# Side-chain replacements in a minibinder against very short patch repair endonuclease

Target endonuclease: MSRVSQKHTEPEIIVRRFLFLNGFRYRINYKKLPGSPDIVLPKFKTVIFVHGCFWHGHKNCKLAKRPSTNTSYWYKKIDENIKRDKRKAKEINKLGWKILTIWQCQIQSKIKSEKRLSLLLKQLREYSNKVKAYEKI

Starting 68-residue minibinder: GPLTKKEIIVKYRRAVAEAKTFEEIFAAGDQFEEATKDLPPDPGRELDRQLDRVLKALKDKGQVLRAQ

In silico complex, binder last:
Amino acid sequence: MSRVSQKHTEPEIIVRRFLFLNGFRYRINYKKLPGSPDIVLPKFKTVIFVHGCFWHGHKNCKLAKRPSTNTSYWYKKIDENIKRDKRKAKEINKLGWKILTIWQCQIQSKIKSEKRLSLLLKQLREYSNKVKAYEKI
Amino acid sequence: GPLTKKEIIVKYRRAVAEAKTFEEIFAAGDQFEEATKDLPPDPGRELDRQLDRVLKALKDKGQVLRAQ
Repeated sequence: MSRVSQKHTEPEIIVRRFLFLNGFRYRINYKKLPGSPDIVLPKFKTVIFVHGCFWHGHKNCKLAKRPSTNTSYWYKKIDENIKRDKRKAKEINKLGWKILTIWQCQIQSKIKSEKRLSLLLKQLREYSNKVKAYEKI
Repeated sequence: GPLTKKEIIVKYRRAVAEAKTFEEIFAAGDQFEEATKDLPPDPGRELDRQLDRVLKALKDKGQVLRAQ
């Protein structure tokens, strides 16, 4: 029984699959960085976080609407996650790494995922072009 | 126990040859990344060059299988 034969596809797997198909060498479980980033591209000095919208408090997002019951509990839980995300981002940025965030809502449908992942390609290729331009100086 | 670089190279060259679906080759690529993530650099670099070629072959096979 294949471990990857499961029917549902998690957002992180969608992004990794896309990177794989487009020839990017990525790492998971990259222990040289703090914050346990979901996906690391060392060649681009870039990390990618793939965030669930509810759990990470995505602003102005229908999937991140906080429940109308147990509001004290959920506000505290989500706010703790947001603070942790900010702390991780500061630590990673301090080490000179770029951070890209992909939200669950951006990859929920084929149309949305194609748009968001095309932007990811542009973001990664623009970084590569900037590095080449700086090396000429 | 964990596989050596030589064992990984053999295993995943075989996976490239045998994979019939995109999901199979993607899974092999993901497993390859997991297996190699903590391995130290090869002093002579030859095994690391071979690992890079295996990763390229996994990606190339993925493009072929996705097009089906």

The target site comprised helical residues I13, R16, R17, F20 and L21, and loop residues R3, G23 through N29, and K32. All structures and outcomes were computed, and none was measured. The starting design, which had no reliably predicted binding mode, served as the first lead.

## E33->M/R66->Y

With E33->M/R66->Y, the binder was predicted to rank far above the starting design. A defined complex emerged, with M33 on binder helix 2 against target R25 and Y26, and Y66 on helix 3 against target L21. Exchanging charges for largely nonpolar side chains plausibly suited these surfaces, although their contributions were not separated. This variant became the current lead.

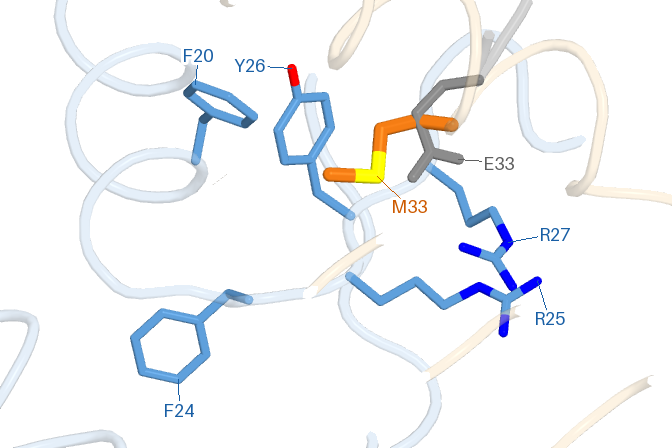
E33->M near target F20 and F24 through R27, with the old side chain gray, the new one orange and target residues blue. In every panel, a dashed line is a polar contact in that particular model; the discussion ignores those that don't recur across predictions.

## F26->V/M33->L

These helix 2 replacements were expected to make the binder far looser than the current lead. Binder F26 had covered target R16, R17 and F20, and M33 had met target R25 and Y26. The variant could not be placed reliably, perhaps because the shorter, branched side chains lacked reach.

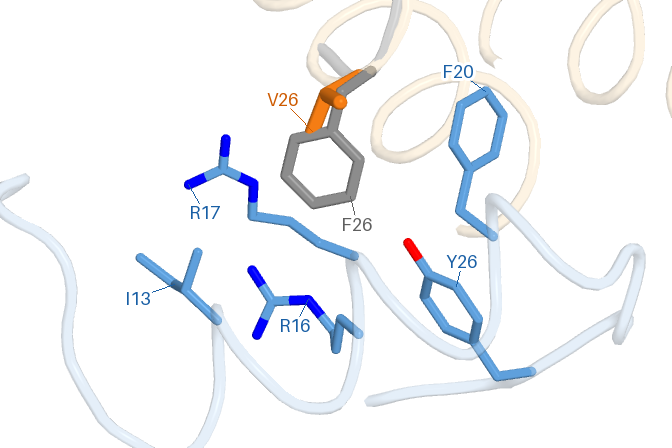
F26->V, overlaid on the earlier design's pose, with target I13, R16, R17, F20 and Y26.

## Y12->F/G62->A

Predicted binding after Y12->F/G62->A was far worse than that of the current lead. Position 12 on helix 1 made no steady target contact in either form. On helix 3, G62 had grazed target F20 and L21, whereas A62 pressed on F20. Binder F22 and I25 lost F20, suggesting that the added methyl group crowded them out. Binder K37 also lost its hydrogen bond to target I28, while the T36 backbone gained one to target R25.

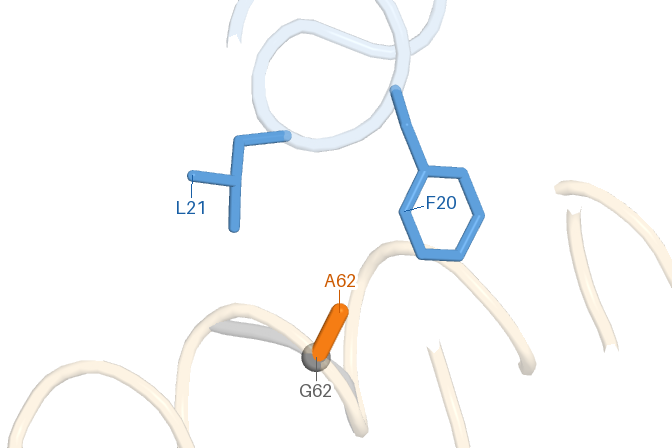
G62->A beside target F20 and L21.

## L55->T/Y66->H

With these helix 3 replacements, the modelled binder ranked far below the current lead. Positions 55 and 66 still met target R25 and L21, respectively, but binder K37 lost its hydrogen bond to the target I28 backbone. Smaller, more polar side chains may have covered the same partners less effectively.

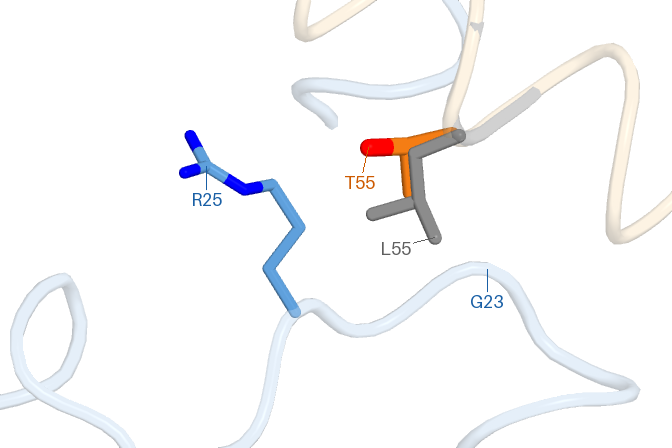
L55->T, with the old binder overlaid on the new pose, near target G23 and R25.

## M33->Y

M33->Y was predicted to give a far looser binder than the current lead. Methionine had lain against target R25 and Y26, and with tyrosine no dependable binding mode remained. A rigid ring probably could not fit where the flexible thioether had.

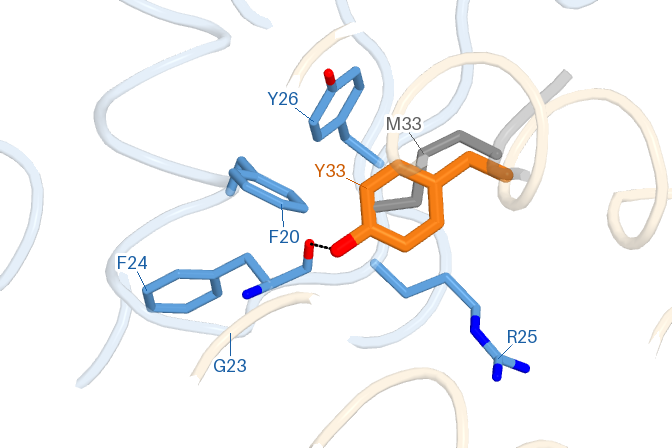
M33->Y with target F20 and G23 through Y26.

## M33->V/K37->R

Computed binding after these helix 2 replacements was far worse than that of the current lead. Binder K37 had rested on target R27 and hydrogen-bonded to the backbone of I28 and N29. The variant had no well-defined placement. Valine may have fallen short of target R25 and Y26, or arginine's broad tip may have fitted the loop poorly.

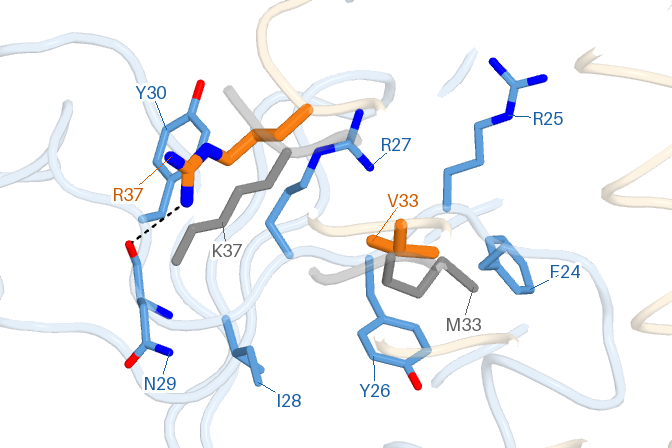
M33->V/K37->R along target F24 through Y30.

## D30->I/K37->Q

With D30->I/K37->Q, the binder was expected to rank far below the current lead. D30, on helix 2, had formed a salt bridge with target R16 and a hydrogen bond with target Y26. Isoleucine's side chain could supply neither, and glutamine lacked lysine's charge and reach toward the target loop. No reliable complex was obtained.

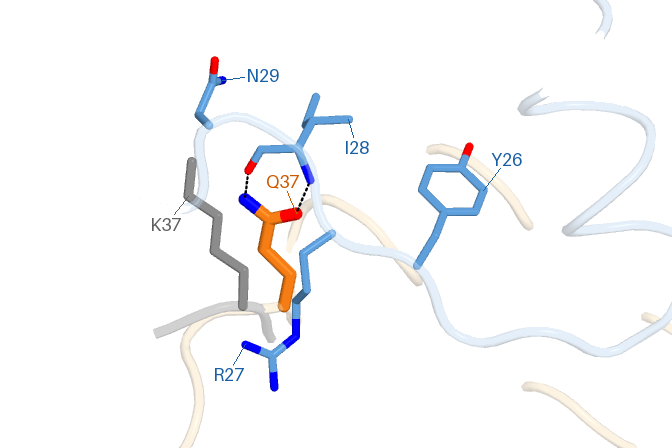
K37->Q beside target Y26 through N29.

## D30->E

D30->E made the binder far tighter than the current lead in the prediction. E30 kept the salt bridge to target R16 and the hydrogen bond to target Y26, and also packed against that tyrosine. The extra methylene apparently improved the fit enough to outweigh the loss of binder K37's hydrogen bonds to target I28 and N29. This variant became the current lead.

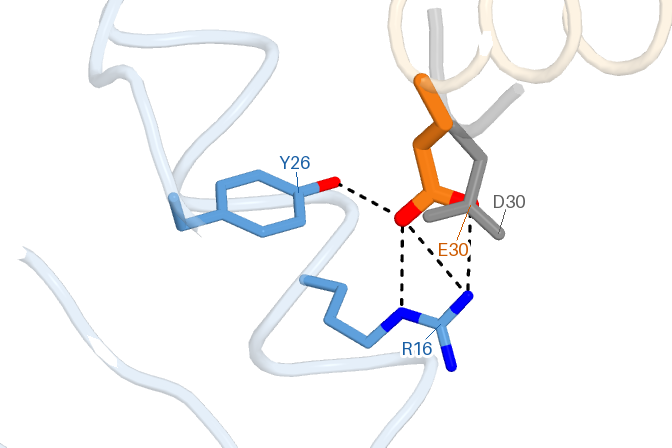
D30->E with target R16 and Y26.

## F26->L

Modelled binding after F26->L was far worse than that of the current lead. Leucine still touched target R16, R17 and F20, but the binder shifted. Its F22 left target F20, and its E23 lost a salt bridge to target R17. The larger, flat ring probably held helix 2 in register.

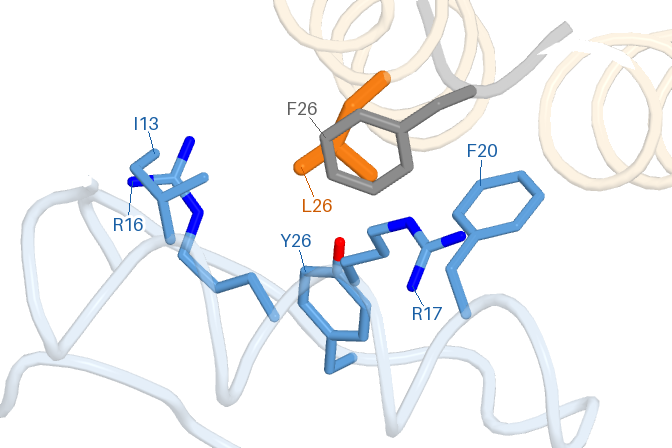
F26->L among target I13, R16, R17, F20 and Y26.

## F32->Y

With F32->Y, the binder was predicted to rank alongside the current lead, which was retained. Either ring at this helix 2 position only brushed target R25, so the hydroxyl presumably had little to engage.

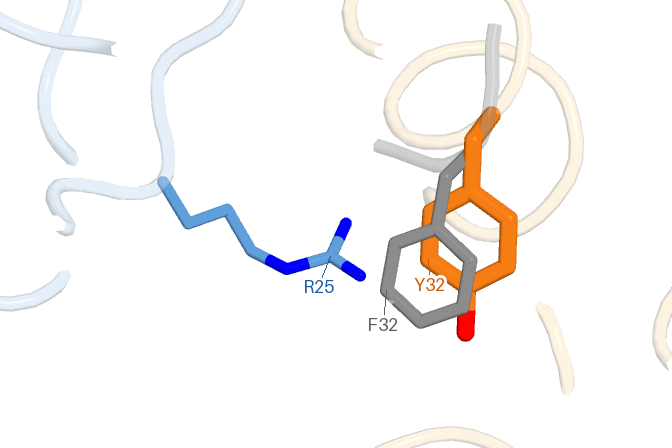
F32->Y near target R25.

## E30->A/L58->R

This pair was expected to make the binder far looser than the current lead. Alanine removed the carboxylate that had engaged target R16 and Y26, while arginine put a charge where L58, on helix 3, had met target F20. Either change could explain why the binding mode became uncertain.

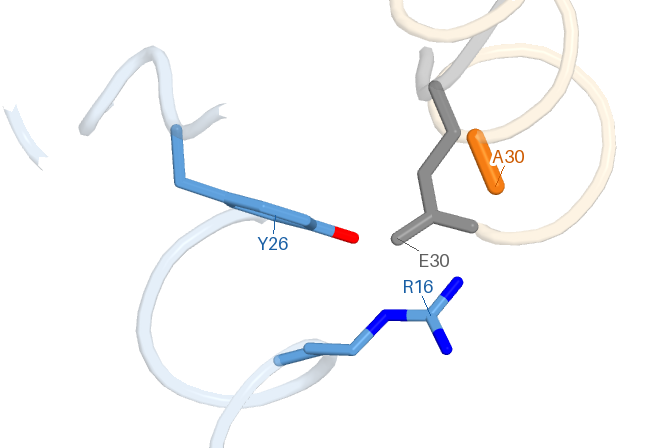
E30->A with target R16 and Y26.

## T36->E/K59->W

Predicted binding after T36->E/K59->W was better than that of the current lead. On helix 2, T36's hydrogen bond to target R25 gave way to salt bridges from E36 to R25 and R27. On helix 3, K59 had lain along target L21, N22 and G23, whereas W59 covered F20, G23, F24 and R25. Binder D52 gained a salt bridge to target R25, and K37 regained its hydrogen bond to target I28. Charge pairing and broader packing may both have helped. This variant became the current lead.

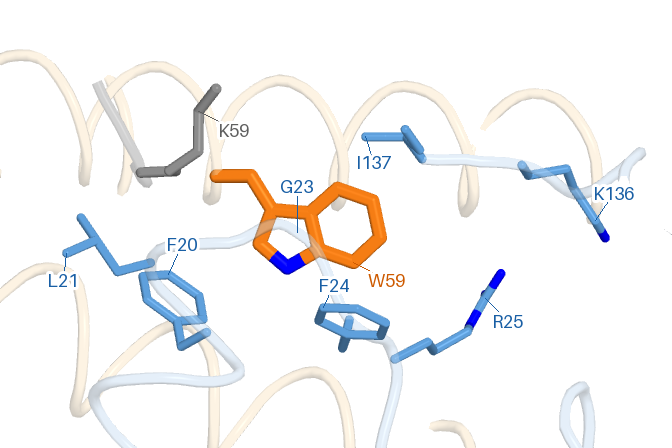
K59->W with target F20, L21, G23, F24, R25, K136 and I137.

## E34->S

With E34->S, the modelled binder ranked level with the current lead, and the replacement was not kept. E34, on helix 2, had only skimmed target I28 and N29, and serine made no lasting contact, consistent with a peripheral position.

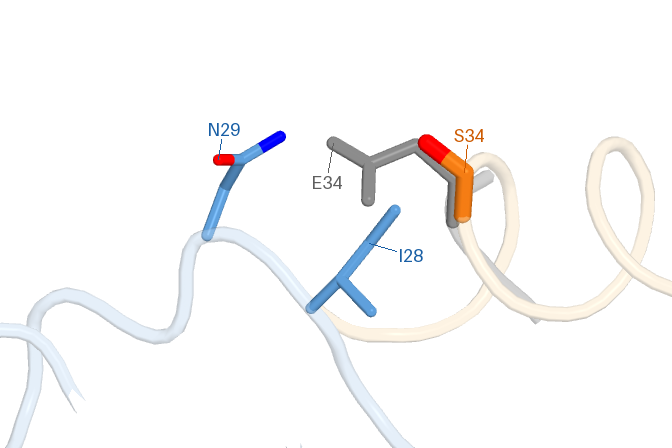
E34->S near target I28 and N29.

## E34->Q/L55->F

E34->Q/L55->F was predicted to leave the binder neither tighter nor looser than the current lead, which was retained. Q34 stayed peripheral. Whereas L55 had met only target R25, F55 also reached F20, G23 and F24. Binder W59 gave up target F20, F24 and R25 for packing on N22 and a hydrogen bond to the L21 backbone, and binder E36 added packing on target R27. The two rings seemed to compete for one surface.

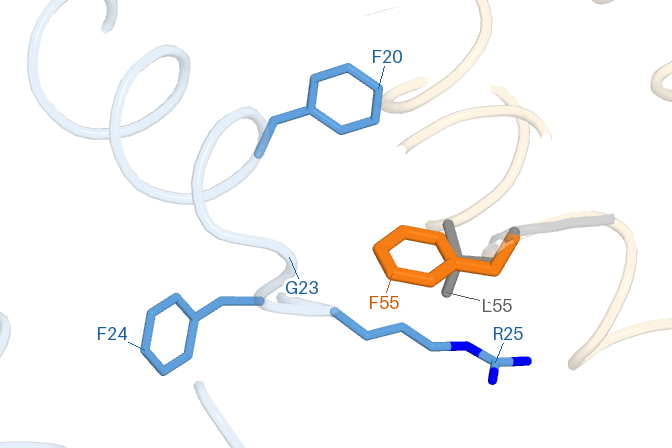
L55->F with target F20, G23, F24 and R25.

## E36->K/L51->T

Computed binding after E36->K/L51->T was far worse than that of the current lead. The salt bridges from position 36 to target R25 and R27 vanished, as did the slight contact between L51, on helix 3, and target R25. Binder K37 lost its hydrogen bond to target I28, and L58 left target F20. Repulsion between lysine and the arginines was a plausible cause, though not tested alone.

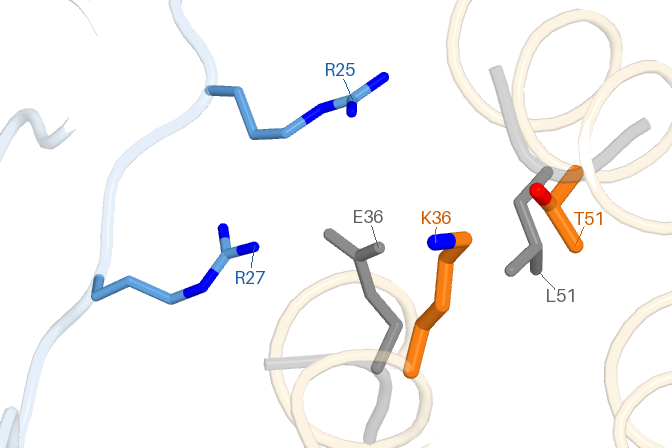
E36->K/L51->T near target R25 and R27.

## L55->W/W59->V

With L55->W/W59->V, the binder was expected to rank alongside the current lead, which stayed unchanged. W55 kept target R25, added F20 and G23, and hydrogen-bonded to the G23 backbone. V59 retained target F20 and G23 but lost F24 and R25. Moving the indole by one helical turn apparently balanced gains and losses.

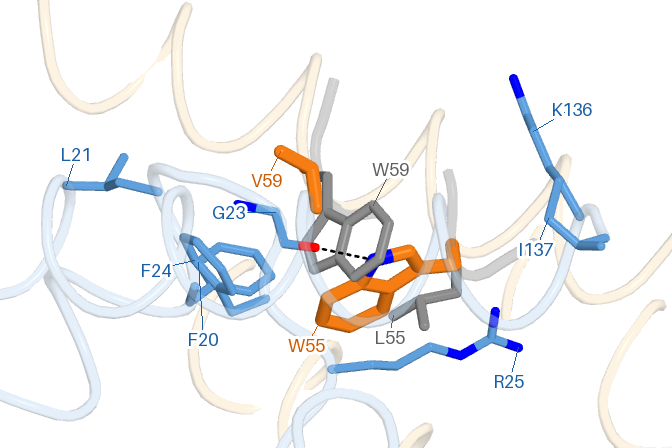
L55->W/W59->V with target F20, L21, G23, F24, R25, K136 and I137.

## Final design and target preferences

Best predicted design: GPLTKKEIIVKYRRAVAEAKTFEEIFAAGEQFMEAEKDLPPDPGRELDRQLDRVLKALWDKGQVLYAQ

It carried D30->E/E33->M/T36->E/K59->W/R66->Y, formed a confidently modelled interface and ranked far above the start.

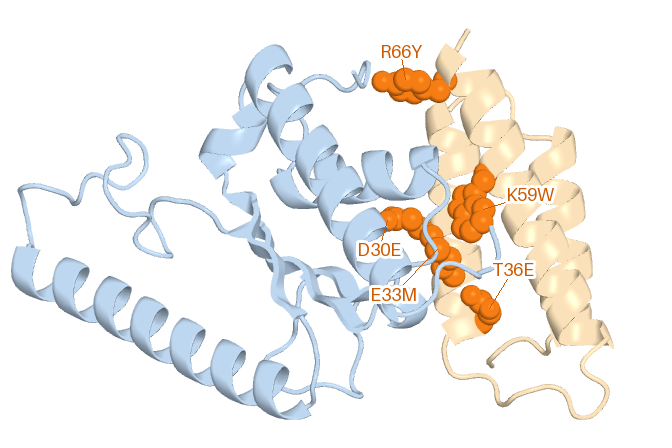
The final complex, with the target pale blue, the binder pale orange and side chains differing from the start as orange spheres.

On binder helix 2, the predictions favored phenylalanine at 26 over target R16, R17 and F20, glutamate at 30 for target R16 and Y26, and flexible methionine at 33 against target R25 and Y26. Single replacements supported each choice. Paired replacements, less conclusively, favored glutamate at 36 for target R25 and R27, and lysine at 37 for the loop backbone. Binder E23 and D52 supplied further acidic partners for the target's arginines.

On helix 3, the predictions favored nonpolar cover for target F20, L21 and the adjoining loop, provided by L55, L58, W59 and Y66, again on evidence from paired replacements. One large ring at 55 or 59 appeared sufficient, and positions 32 and 34 tolerated the changes tried. The predictions argued against shrinking binder F26 or placing tyrosine at 33, and more tentatively against removing the acid at 30, placing positive charge at 36 or 58, or adding bulk at G62.